# Fitting an antibody to ribosomal protein uL18

A phenylalanine on a β-strand of bacterial uL18, a protein of the large ribosomal subunit, lies within reach of both chains of this antibody Fv. Around it are more strands and several polar loops.

Target: MNKKKRGRDRRKFRVRKKVAGSKERPRMSVFRSLNHMTVQFIDDDTGTTLAAVSTCEKDLASMKGRTACVGAKRVGELAAERAKAKGIEKVVFDRNGYRYHGRIKSLADAAREKGLQF

Starting antibody: VH: EVQLLESGGGLVQPGGSLRLSCAASGFTFSDYDMSWVRQAPGKGLEWVSAISDGGDKTYYADSVKGRFTISRDNSKNTLYLQMNSLRAEDTAVYYCAKLAMALDYWGQGTLVTVSS VL: DIQMTQSPSSLSASVGDRVTITCRASQSIGGNLNWYQQKPGKAPKLLIYAARMLQSGVPSRFSGSGSGTDFTLTISSLQPEDFATYYCQQFINSPYSTFGQGTKVEIK

Backbone model:
Amino acid sequence: MNKKKRGRDRRKFRVRKKVAGSKERPRMSVFRSLNHMTVQFIDDDTGTTLAAVSTCEKDLASMKGRTACVGAKRVGELAAERAKAKGIEKVVFDRNGYRYHGRIKSLADAAREKGLQF
Amino acid sequence: EVQLLESGGGLVQPGGSLRLSCAASGFTFSDYDMSWVRQAPGKGLEWVSAISDGGDKTYYADSVKGRFTISRDNSKNTLYLQMNSLRAEDTAVYYCAKLAMALDYWGQGTLVTVSS
Amino acid sequence: DIQMTQSPSSLSASVGDRVTITCRASQSIGGNLNWYQQKPGKAPKLLIYAARMLQSGVPSRFSGSGSGTDFTLTISSLQPEDFATYYCQQFINSPYSTFGQGTKVEIK
């Protein structure tokens, strides 16, 4: 019996509770692929993306350490900067089923250090 | 301009082997993960395999695991797919694709036909 | 495995129409959904990643929405060059993924 697979399925179920954002408190939604991350600030009432950061952007695609926690920290910093430039200070964090660990945690911690409340 | 050019497709008998190549240009190849996706004639898309930017991590769909091997040579800007123990259901156009958050650039594909 | 079901399988529309294509996941995938366009005889082209992020060079008439299990690709004003088959792709455990079966858009 595959204990690792079973444990992951249970964690996914427990964190599937829907999160929703508004214009006043957008949903900070974080995605990762093998070597990239994307952050969106979403107003779920209108379905509008208010701000975003992606490591696919020209300036970030060649960043050293992009695939590690150091790169995730840089993404979190930039996400907070862009959000605050749009008047966003309070968010609802949506980790999209990922564990709060590694790159996800580094990104979130950096965003908090830059002043996003969540 | 990102360009991906697949080659090595052709006609092969069941149980045979074939090696696909994908020549990459227009981007720093060693900075990006790569993937193979196939499409059987008249059918939809099926993800086949992926490899990390350094080549140290490889991933396979269950339908090809144990038979196909993905690899890359970053010094030659080339992605490979070694296909062994081919079956009729492996008949498809095979696309090479650059993997960022999604498969953001694709080659034009190379046809593999497995027929007795 | 996560199954992706698109609807409709095909549709016909006139130039200028608003076109909506849906994609449903068999379980929640958060916002881990990409959209691709494929014209006959050509390779797929990425339109939208992470449910709503428009790929560079893609016309703004394309938009994506949805989260969880239900997703929508919208073409606000259909153009002759939008005649194609559209595929959704779940990507929650990158690089593993599953595509929908496709939606063919035909222009009347």
């Amino acid at each position: 019996m595959n204990k690792k697979k079973r444990g992951r399925d249970r964690r996914k179920f427990r964190v599937r509770k829907k999160v929703a954002g508004s214009k006043e408190r957008p949903r900070m939604s974080v995605f990762r692929s093998l070597n990239h991350m994307t952050v969106q600030f979403i107003d779920d009432d209108t379905g509008t993306t208010l701000a975003a950061v992606s490591t696919c952007e020209k300036d970030l695609a060649s960043m050293k350490g992009r695939t590690a926690c150091v790169g995730a920290k840089r993404v979190g910093e930039l996400a907070a900067e862009r959000a605050k430039a749009k008047g966003i200070e309070k968010v609802v964090f949506d980790r999209n089923g990922y564990r709060y660990h590694g790159r996800i945690k580094s990104l979130a911690d950096a965003a908090r250090e830059k002043g996003l409340q969540f | 301009e990102v360009q991906l050019l697949e080659s090595g497709g052709g006609l092969v008998q069941p149980g045979g082997s074939l090696r696909l190549s994908c020549a990459a240009s227009g981007f720093t190849f060693s900075d990006y993960d790569m993937s193979w996706v196939r499409q059987a004639p008249g059918k939809g898309l099926e993800w086949v395999s992926a490899i990390s930017d350094g080549g140290d991590k490889t991933y396979y769909a269950d339908s090809v695991k144990g038979r196909f091997t993905i690899s890359r040579d970053n010094s030659k800007n080339t992605l490979y797919l070694q296909m062994n123990s081919l079956r009729a259901e492996d008949t498809a156009v095979y696309y090479c694709a650059k993997l960022a958050m999604a498969l953001d650039y694709w080659g034009q594909g190379t046809l593999v036909t497995v027929s007795s | 495995d996560i199954q992706m079901t698109q609807s409709p399988s095909s549709l016909s529309a006139s130039v200028g129409d608003r076109v909506t294509i849906t994609c449903r996941a068999s379980q929640s995938i958060g916002g881990n959904l990409n959209w691709y366009q494929q014209k006959p005889g050509k390779a797929p082209k990425l339109l939208i990643y992470a449910a709503r992020m428009l790929q560079s060079g893609v016309p703004s008439r394309f938009s994506g929405s949805g989260s969880g299990t239900d997703f929508t690709l919208t073409i606000s004003s259909l153009q002759p060059e939008d005649f194609a088959t559209y595929y959704c792709q779940q990507f929650i455990n990158s690089p593993y993924s599953t595509f929908g079966q496709g939606t063919k858009v035909e222009i009347k």

Nothing here is measured: the structures are computed, and every statement about binding is inferred from them. Antibody residues are marked HC (heavy chain) or LC (light chain) and numbered sequentially along each chain. Unmarked residues belong to the target. Each design is built on the best so far, the template, and compared with it.

## LC N32Y/R52I

Q: LC Asn32 rests on Phe31 and hydrogen-bonds to Tyr98. LC Arg52 lies against Ile42 and bonds to the Gly47 backbone, near the like-charged Arg27. What happens when they become tyrosine and isoleucine?

A: Predicted affinity falls, and the model cannot place the antibody reliably. Losing either hydrogen bond could be responsible.

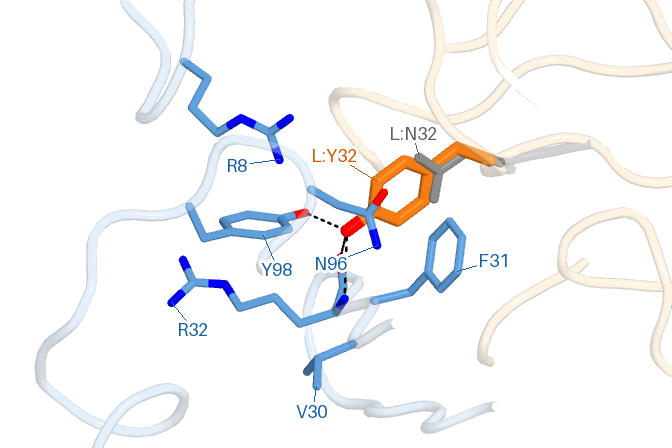
LC N32Y near Phe31, Asn96 and Tyr98, with the old side chain gray, the new one orange and target residues blue. Only one of the repeated predictions is pictured each time, with dashes for its possible hydrogen bonds; some don't hold up in repeat predictions, and the text doesn't count them.

## HC D33E/LC Y49I

Q: HC Asp33 sits against Leu34 and Asn35, hydrogen-bonding to the latter, while framework residue LC Tyr49 grazes Thr38 and Ser54. How do glutamate and isoleucine compare?

A: Predicted affinity falls. HC Glu33 bonds to the backbone of Leu34 and Asn35, but LC Ile49 makes no consistent contact. The longer acid may fit less well, or the missing ring may matter.

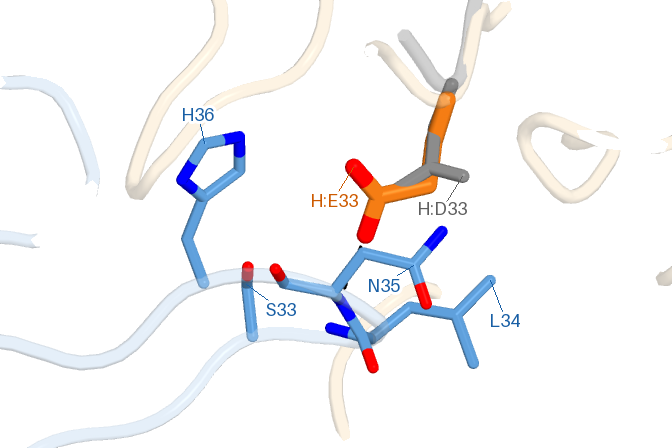
HC D33E beside Leu34 and Asn35.

## LC M53I/N93D

Q: LC Met53 leans on Gln40 and Ala52, and LC Asn93 has no regular partner. What do isoleucine and aspartate do here?

A: Predicted affinity holds about level, so the template stays. LC Ile53 keeps only Gln40, and LC Asp93 brushes Lys5, Arg8 and Phe13. Nearby, HC Tyr32 meets His36 and HC Asp53 pairs with Arg66, with no net benefit.

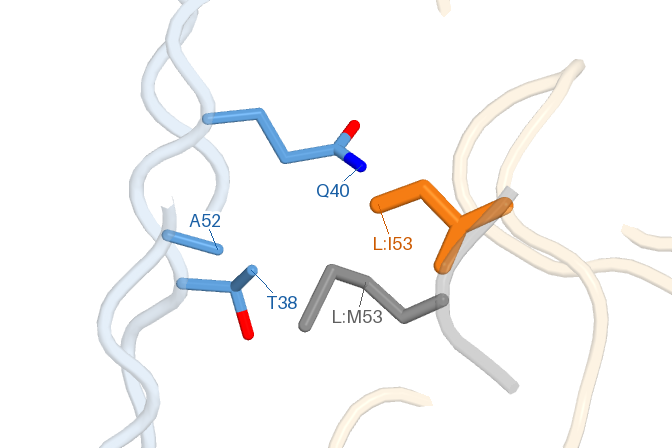
LC M53I with Thr38, Gln40 and Ala52.

## LC R52Y

Q: LC Arg52 touches Ile42 and bonds to Gly47, with positive Arg27 close by. What if it alone changes, to tyrosine?

A: Predicted affinity falls. The ring still covers Ile42, but the Gly47 bond is gone. That bond seems worth more than relief from charge repulsion, which also fits the earlier isoleucine design.

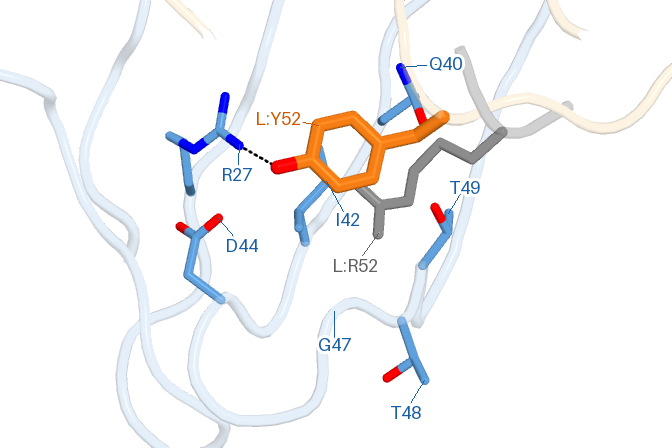
LC R52Y among Arg27, Ile42 and Gly47.

## HC D31Q

Q: HC Asp31, in CDR-H1, makes a backbone hydrogen bond with Arg66. Does neutral glutamine make a difference?

A: Predicted affinity is essentially unchanged, and the change is not kept. HC Gln31 only skims Lys64. Elsewhere, LC Ile92 gains Lys12 and LC Gly31 loses its bond to Asn96. The negative charge appears dispensable.

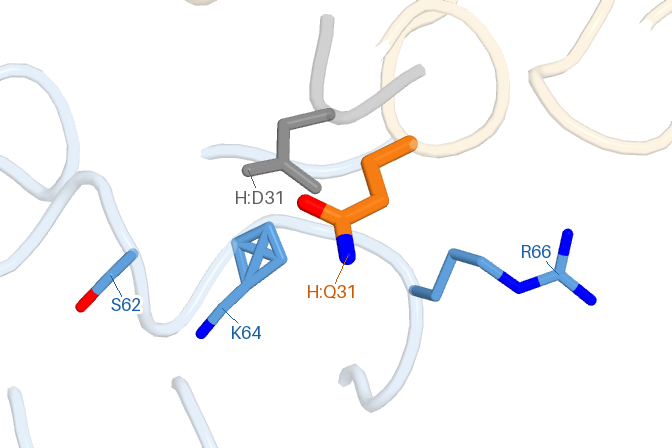
HC D31Q near Ser62, Lys64 and Arg66.

## HC D53F/LC N93L

Q: HC Asp53 lightly touches Asn35 and Thr67, while LC Asn93 has no lasting contact. How do phenylalanine and leucine fare?

A: Predicted affinity falls steeply, with no dependable binding mode. A hydrophobic ring may suit the polar pocket by Asn35 and Arg66 poorly, though the leucine could contribute.

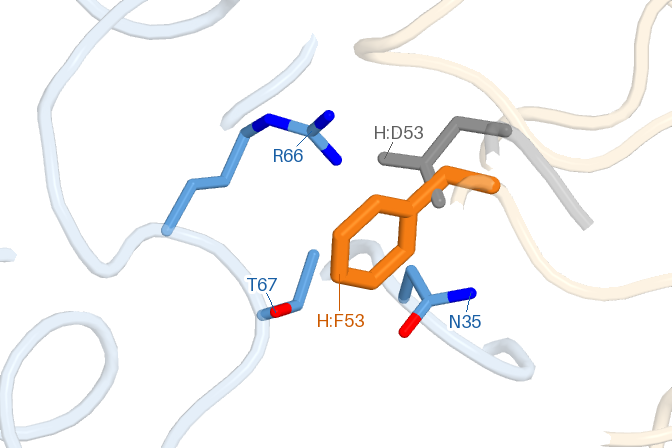
HC D53F near Asn35, Arg66 and Thr67.

## LC G30Y

Q: LC Gly30, in CDR-L1, just reaches Asn96. What does a tyrosine do there?

A: Predicted affinity stays about the same, and the template stands. The ring settles on Asn96 and Gly97, while LC Gly31 loses its Asn96 bond and HC Ala100 leaves His36. Gains and losses may cancel.

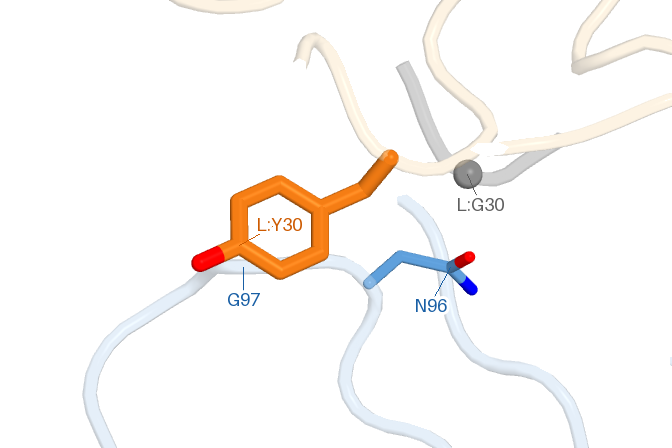
LC G30Y with Asn96 and Gly97.

## HC D31Q/LC G31T

Q: HC Asp31 and LC Gly31 make backbone hydrogen bonds with Arg66 and Asn96, respectively. What follows from glutamine and threonine?

A: There is a large fall in predicted affinity, and the pose becomes uncertain. Since HC D31Q alone is neutral, threonine is the likely cause. The loop may need glycine's small size or its freedom of backbone angles.

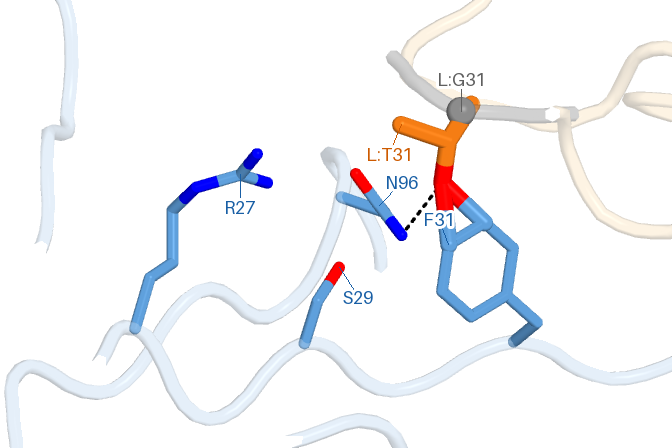
LC G31T near Arg27, Phe31 and Asn96.

## HC Y32S/Y59D

Q: HC Tyr32 brushes His36 and Ala61, and HC Tyr59 lies on Leu34. What if they become serine and aspartate?

A: Predicted affinity falls sharply, leaving no trustworthy pose. Aspartate is a poor partner for leucine, and either ring may also support its own loop. The two effects cannot be separated.

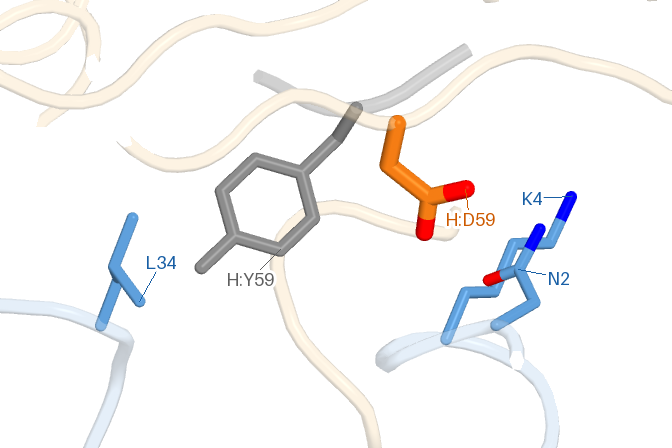
HC Y59D with Asn2, Lys4 and Leu34.

## HC M101F/LC G31V

Q: HC Met101, in CDR-H3, nestles among Phe31, Arg32, His36, Met37, Thr38 and Cys56, and LC Gly31 bonds to Asn96. How does the interface take phenylalanine and valine?

A: Predicted affinity falls a long way, and no convincing complex forms in the model. Valine is branched like threonine and may disturb the same loop, but the rigid phenylalanine could share the blame.

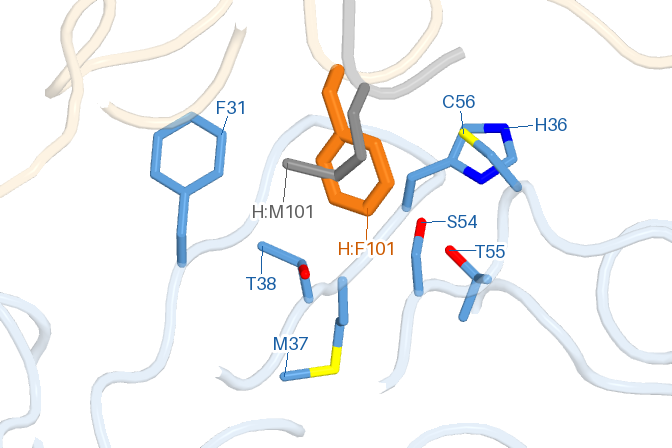
HC M101F among Phe31, His36, Met37, Thr38 and Cys56.

## LC Y49W

Q: LC Tyr49 makes only glancing contact with Thr38 and Ser54. What about tryptophan?

A: Predicted affinity rises, and this becomes the template. The broader ring presses on Thr38, plausibly filling space that tyrosine and isoleucine leave open. HC Asp31 and HC Tyr32 engage His36, and HC Asp53 forms a salt bridge with Arg66, while the HC Ala100 contact with His36 and the LC Gly31 bond lapse. Several of these shifts also occur in the neutral LC M53I/N93D design, so the ring is the better explanation.

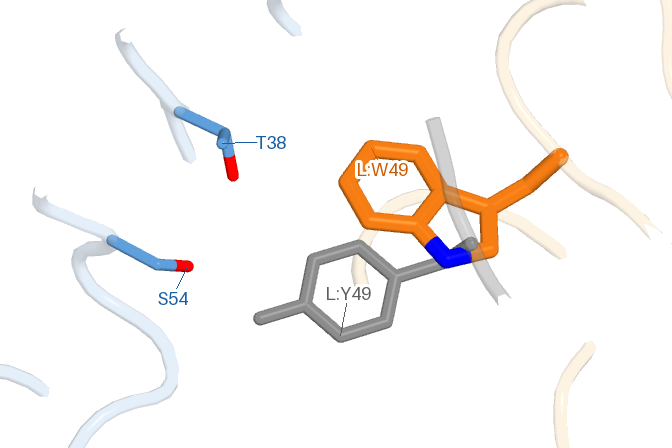
LC Y49W with Thr38 and Ser54.

## HC D53G/M101F

Q: HC Asp53 now pairs with Arg66, and HC Met101 fills the hollow lined by Phe31, His36 and Thr38. How do glycine and phenylalanine perform?

A: Predicted affinity falls. HC Phe101 keeps methionine's partners and adds Cys56, so the ring can fit. HC Gly53 merely grazes Asn35, HC Asp31 takes over the Arg66 salt bridge, and HC Asp33 loses its bond to the Asn35 backbone. The disturbed polar network may be the cost, though neither change is tested alone.

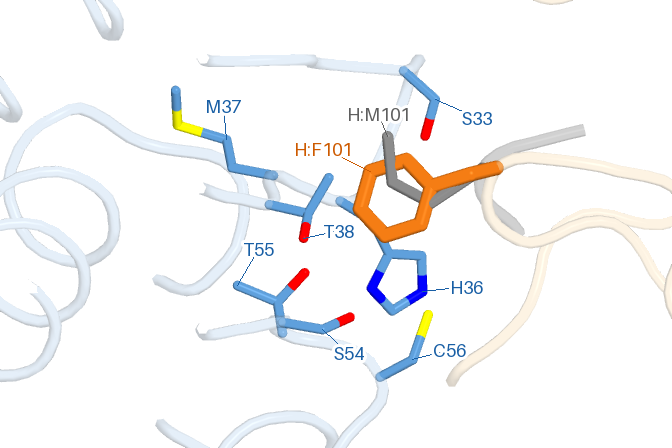
HC M101F beside His36, Met37, Thr38 and Cys56.

## HC M101E/LC G31S

Q: HC Met101 occupies that same hollow, and LC Gly31 now sits lightly by Phe31 and Asn96. What do glutamate and serine bring?

A: Predicted affinity falls heavily, and the pose is unresolved. Burying a charge beside Phe31 is probably costly, and even serine may be too much for the glycine position.

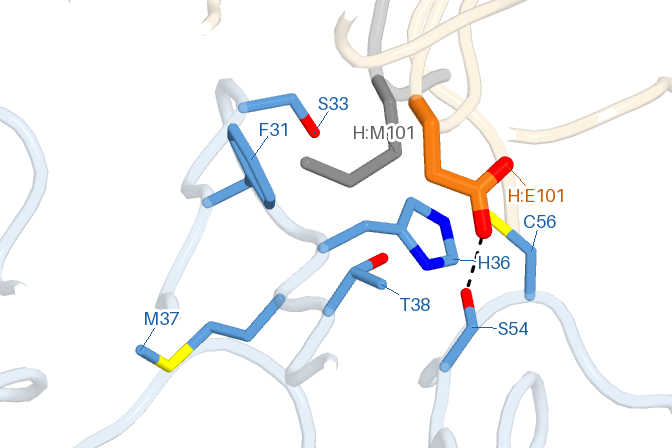
HC M101E among Phe31, His36 and Thr38.

## HC S52M

Q: HC Ser52, in CDR-H2, skims Leu34 and Asn35. What happens with methionine?

A: This single change brings a large fall in predicted affinity, with no reliable pose. The faint original contacts do not explain it, but a long side chain may crowd the target loop.

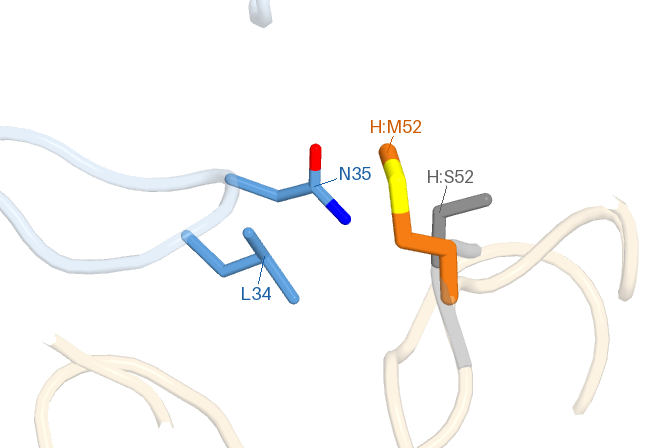
HC S52M beside Leu34 and Asn35.

## HC D33I/LC G31F

Q: HC Asp33 touches Leu34 and bonds to the backbone and side chain of Asn35, while LC Gly31 grazes Phe31 and Asn96. How do isoleucine and phenylalanine compare?

A: Predicted affinity falls markedly, and the model finds no settled arrangement. Isoleucine's side chain cannot make those bonds. Every design replacing LC Gly31 has also lost its pose, though always alongside another change.

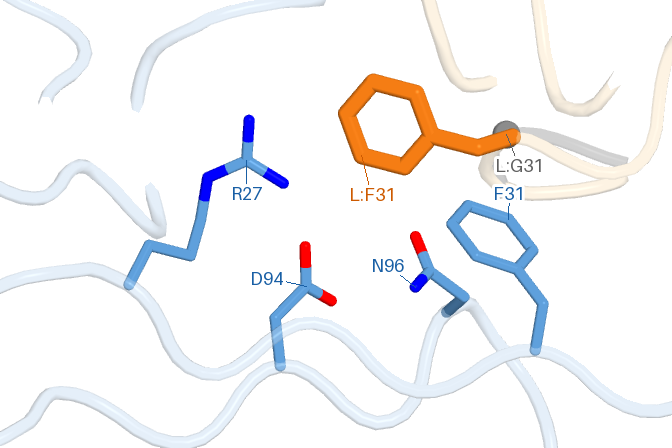
LC G31F, laid onto the template's pose, near Arg27, Phe31 and Asn96.

## HC D31Q/LC M53S

Q: HC Asp31 now makes backbone bonds with His36 and Arg66 and touches Ala61 and Ser62. LC Met53 rests on Gln40. What comes of glutamine and serine?

A: Predicted affinity rises, and both changes join the template. HC Gln31 keeps the backbone bonds and Ala61. LC Ser53 hydrogen-bonds to Gln40, and LC Gly31 regains its Asn96 bond. Serine plausibly suits the Gln40 amide better than methionine or isoleucine does, but glutamine's neutral result comes from an earlier template, so the credit remains shared.

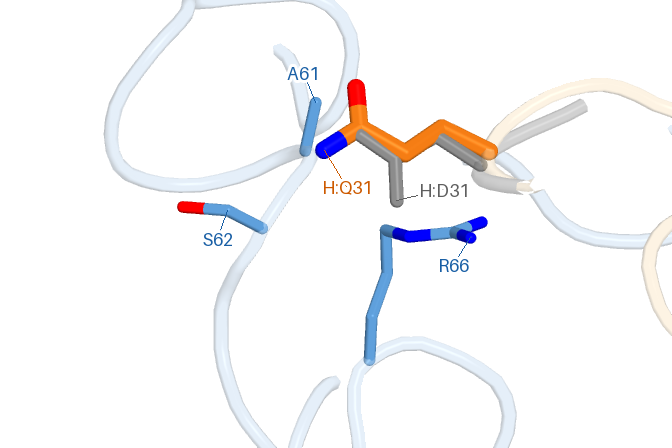
HC D31Q with Ala61, Ser62 and Arg66.

## HC S30K/LC G30Y

Q: HC Ser30 has no consistent partner, and LC Gly30 only brushes Asn96. What do lysine and tyrosine do on this template?

A: Predicted affinity rises, and both are kept. LC Tyr30 again covers Asn96 and Gly97, while HC Lys30 just reaches Arg66. The LC Gly31 bond disappears, and LC Asn32 stops leaning on Tyr98 but keeps its hydrogen bond. Tyrosine alone is neutral on the starting antibody, so the gain may depend on the lysine or the intervening changes. The contacts do not settle it.

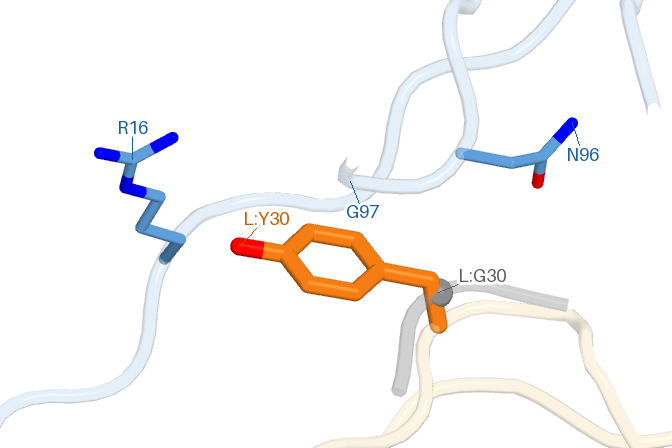
LC G30Y with Arg16, Asn96 and Gly97.

## The resulting antibody

The best design carries HC S30K/D31Q and LC G30Y/Y49W/M53S. Its predicted affinity is far above the start, and its interface is modelled with confidence.

Final sequence: VH: EVQLLESGGGLVQPGGSLRLSCAASGFTFKQYDMSWVRQAPGKGLEWVSAISDGGDKTYYADSVKGRFTISRDNSKNTLYLQMNSLRAEDTAVYYCAKLAMALDYWGQGTLVTVSS VL: DIQMTQSPSSLSASVGDRVTITCRASQSIYGNLNWYQQKPGKAPKLLIWAARSLQSGVPSRFSGSGSGTDFTLTISSLQPEDFATYYCQQFINSPYSTFGQGTKVEIK

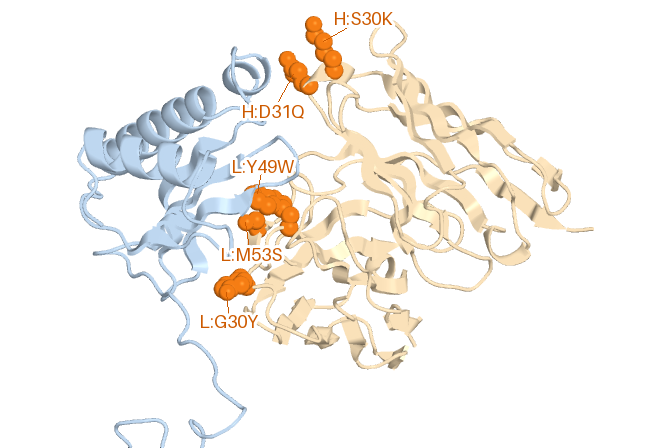
The final complex, with the target pale blue, the antibody pale orange and changed side chains as orange spheres.

## What uL18 wants from a binder

The predictions favor a hydrophobic center: methionine at HC 101 among Phe31, His36 and Thr38, with tryptophan at LC 49 also against Thr38. Rings at HC 32, HC 59 and LC 30 cover His36, Leu34 and the Asn96 loop.

Around this, they favor well-placed polar partners: HC Asp33 for Asn35, HC Asp53 for Arg66, LC Asn32 for Tyr98, LC Ser53 for Gln40, and LC Arg52 for Gly47 and Thr49. HC 31 bonds through its backbone and accepts aspartate or glutamine.

They argue against a long side chain at HC 52 and against trading LC Arg52 for tyrosine. With less certainty, because the changes come in pairs, they also suggest keeping glycine at LC 31, keeping charge out of HC 101, and avoiding hydrophobic replacements for the aspartates at HC 33 and HC 53.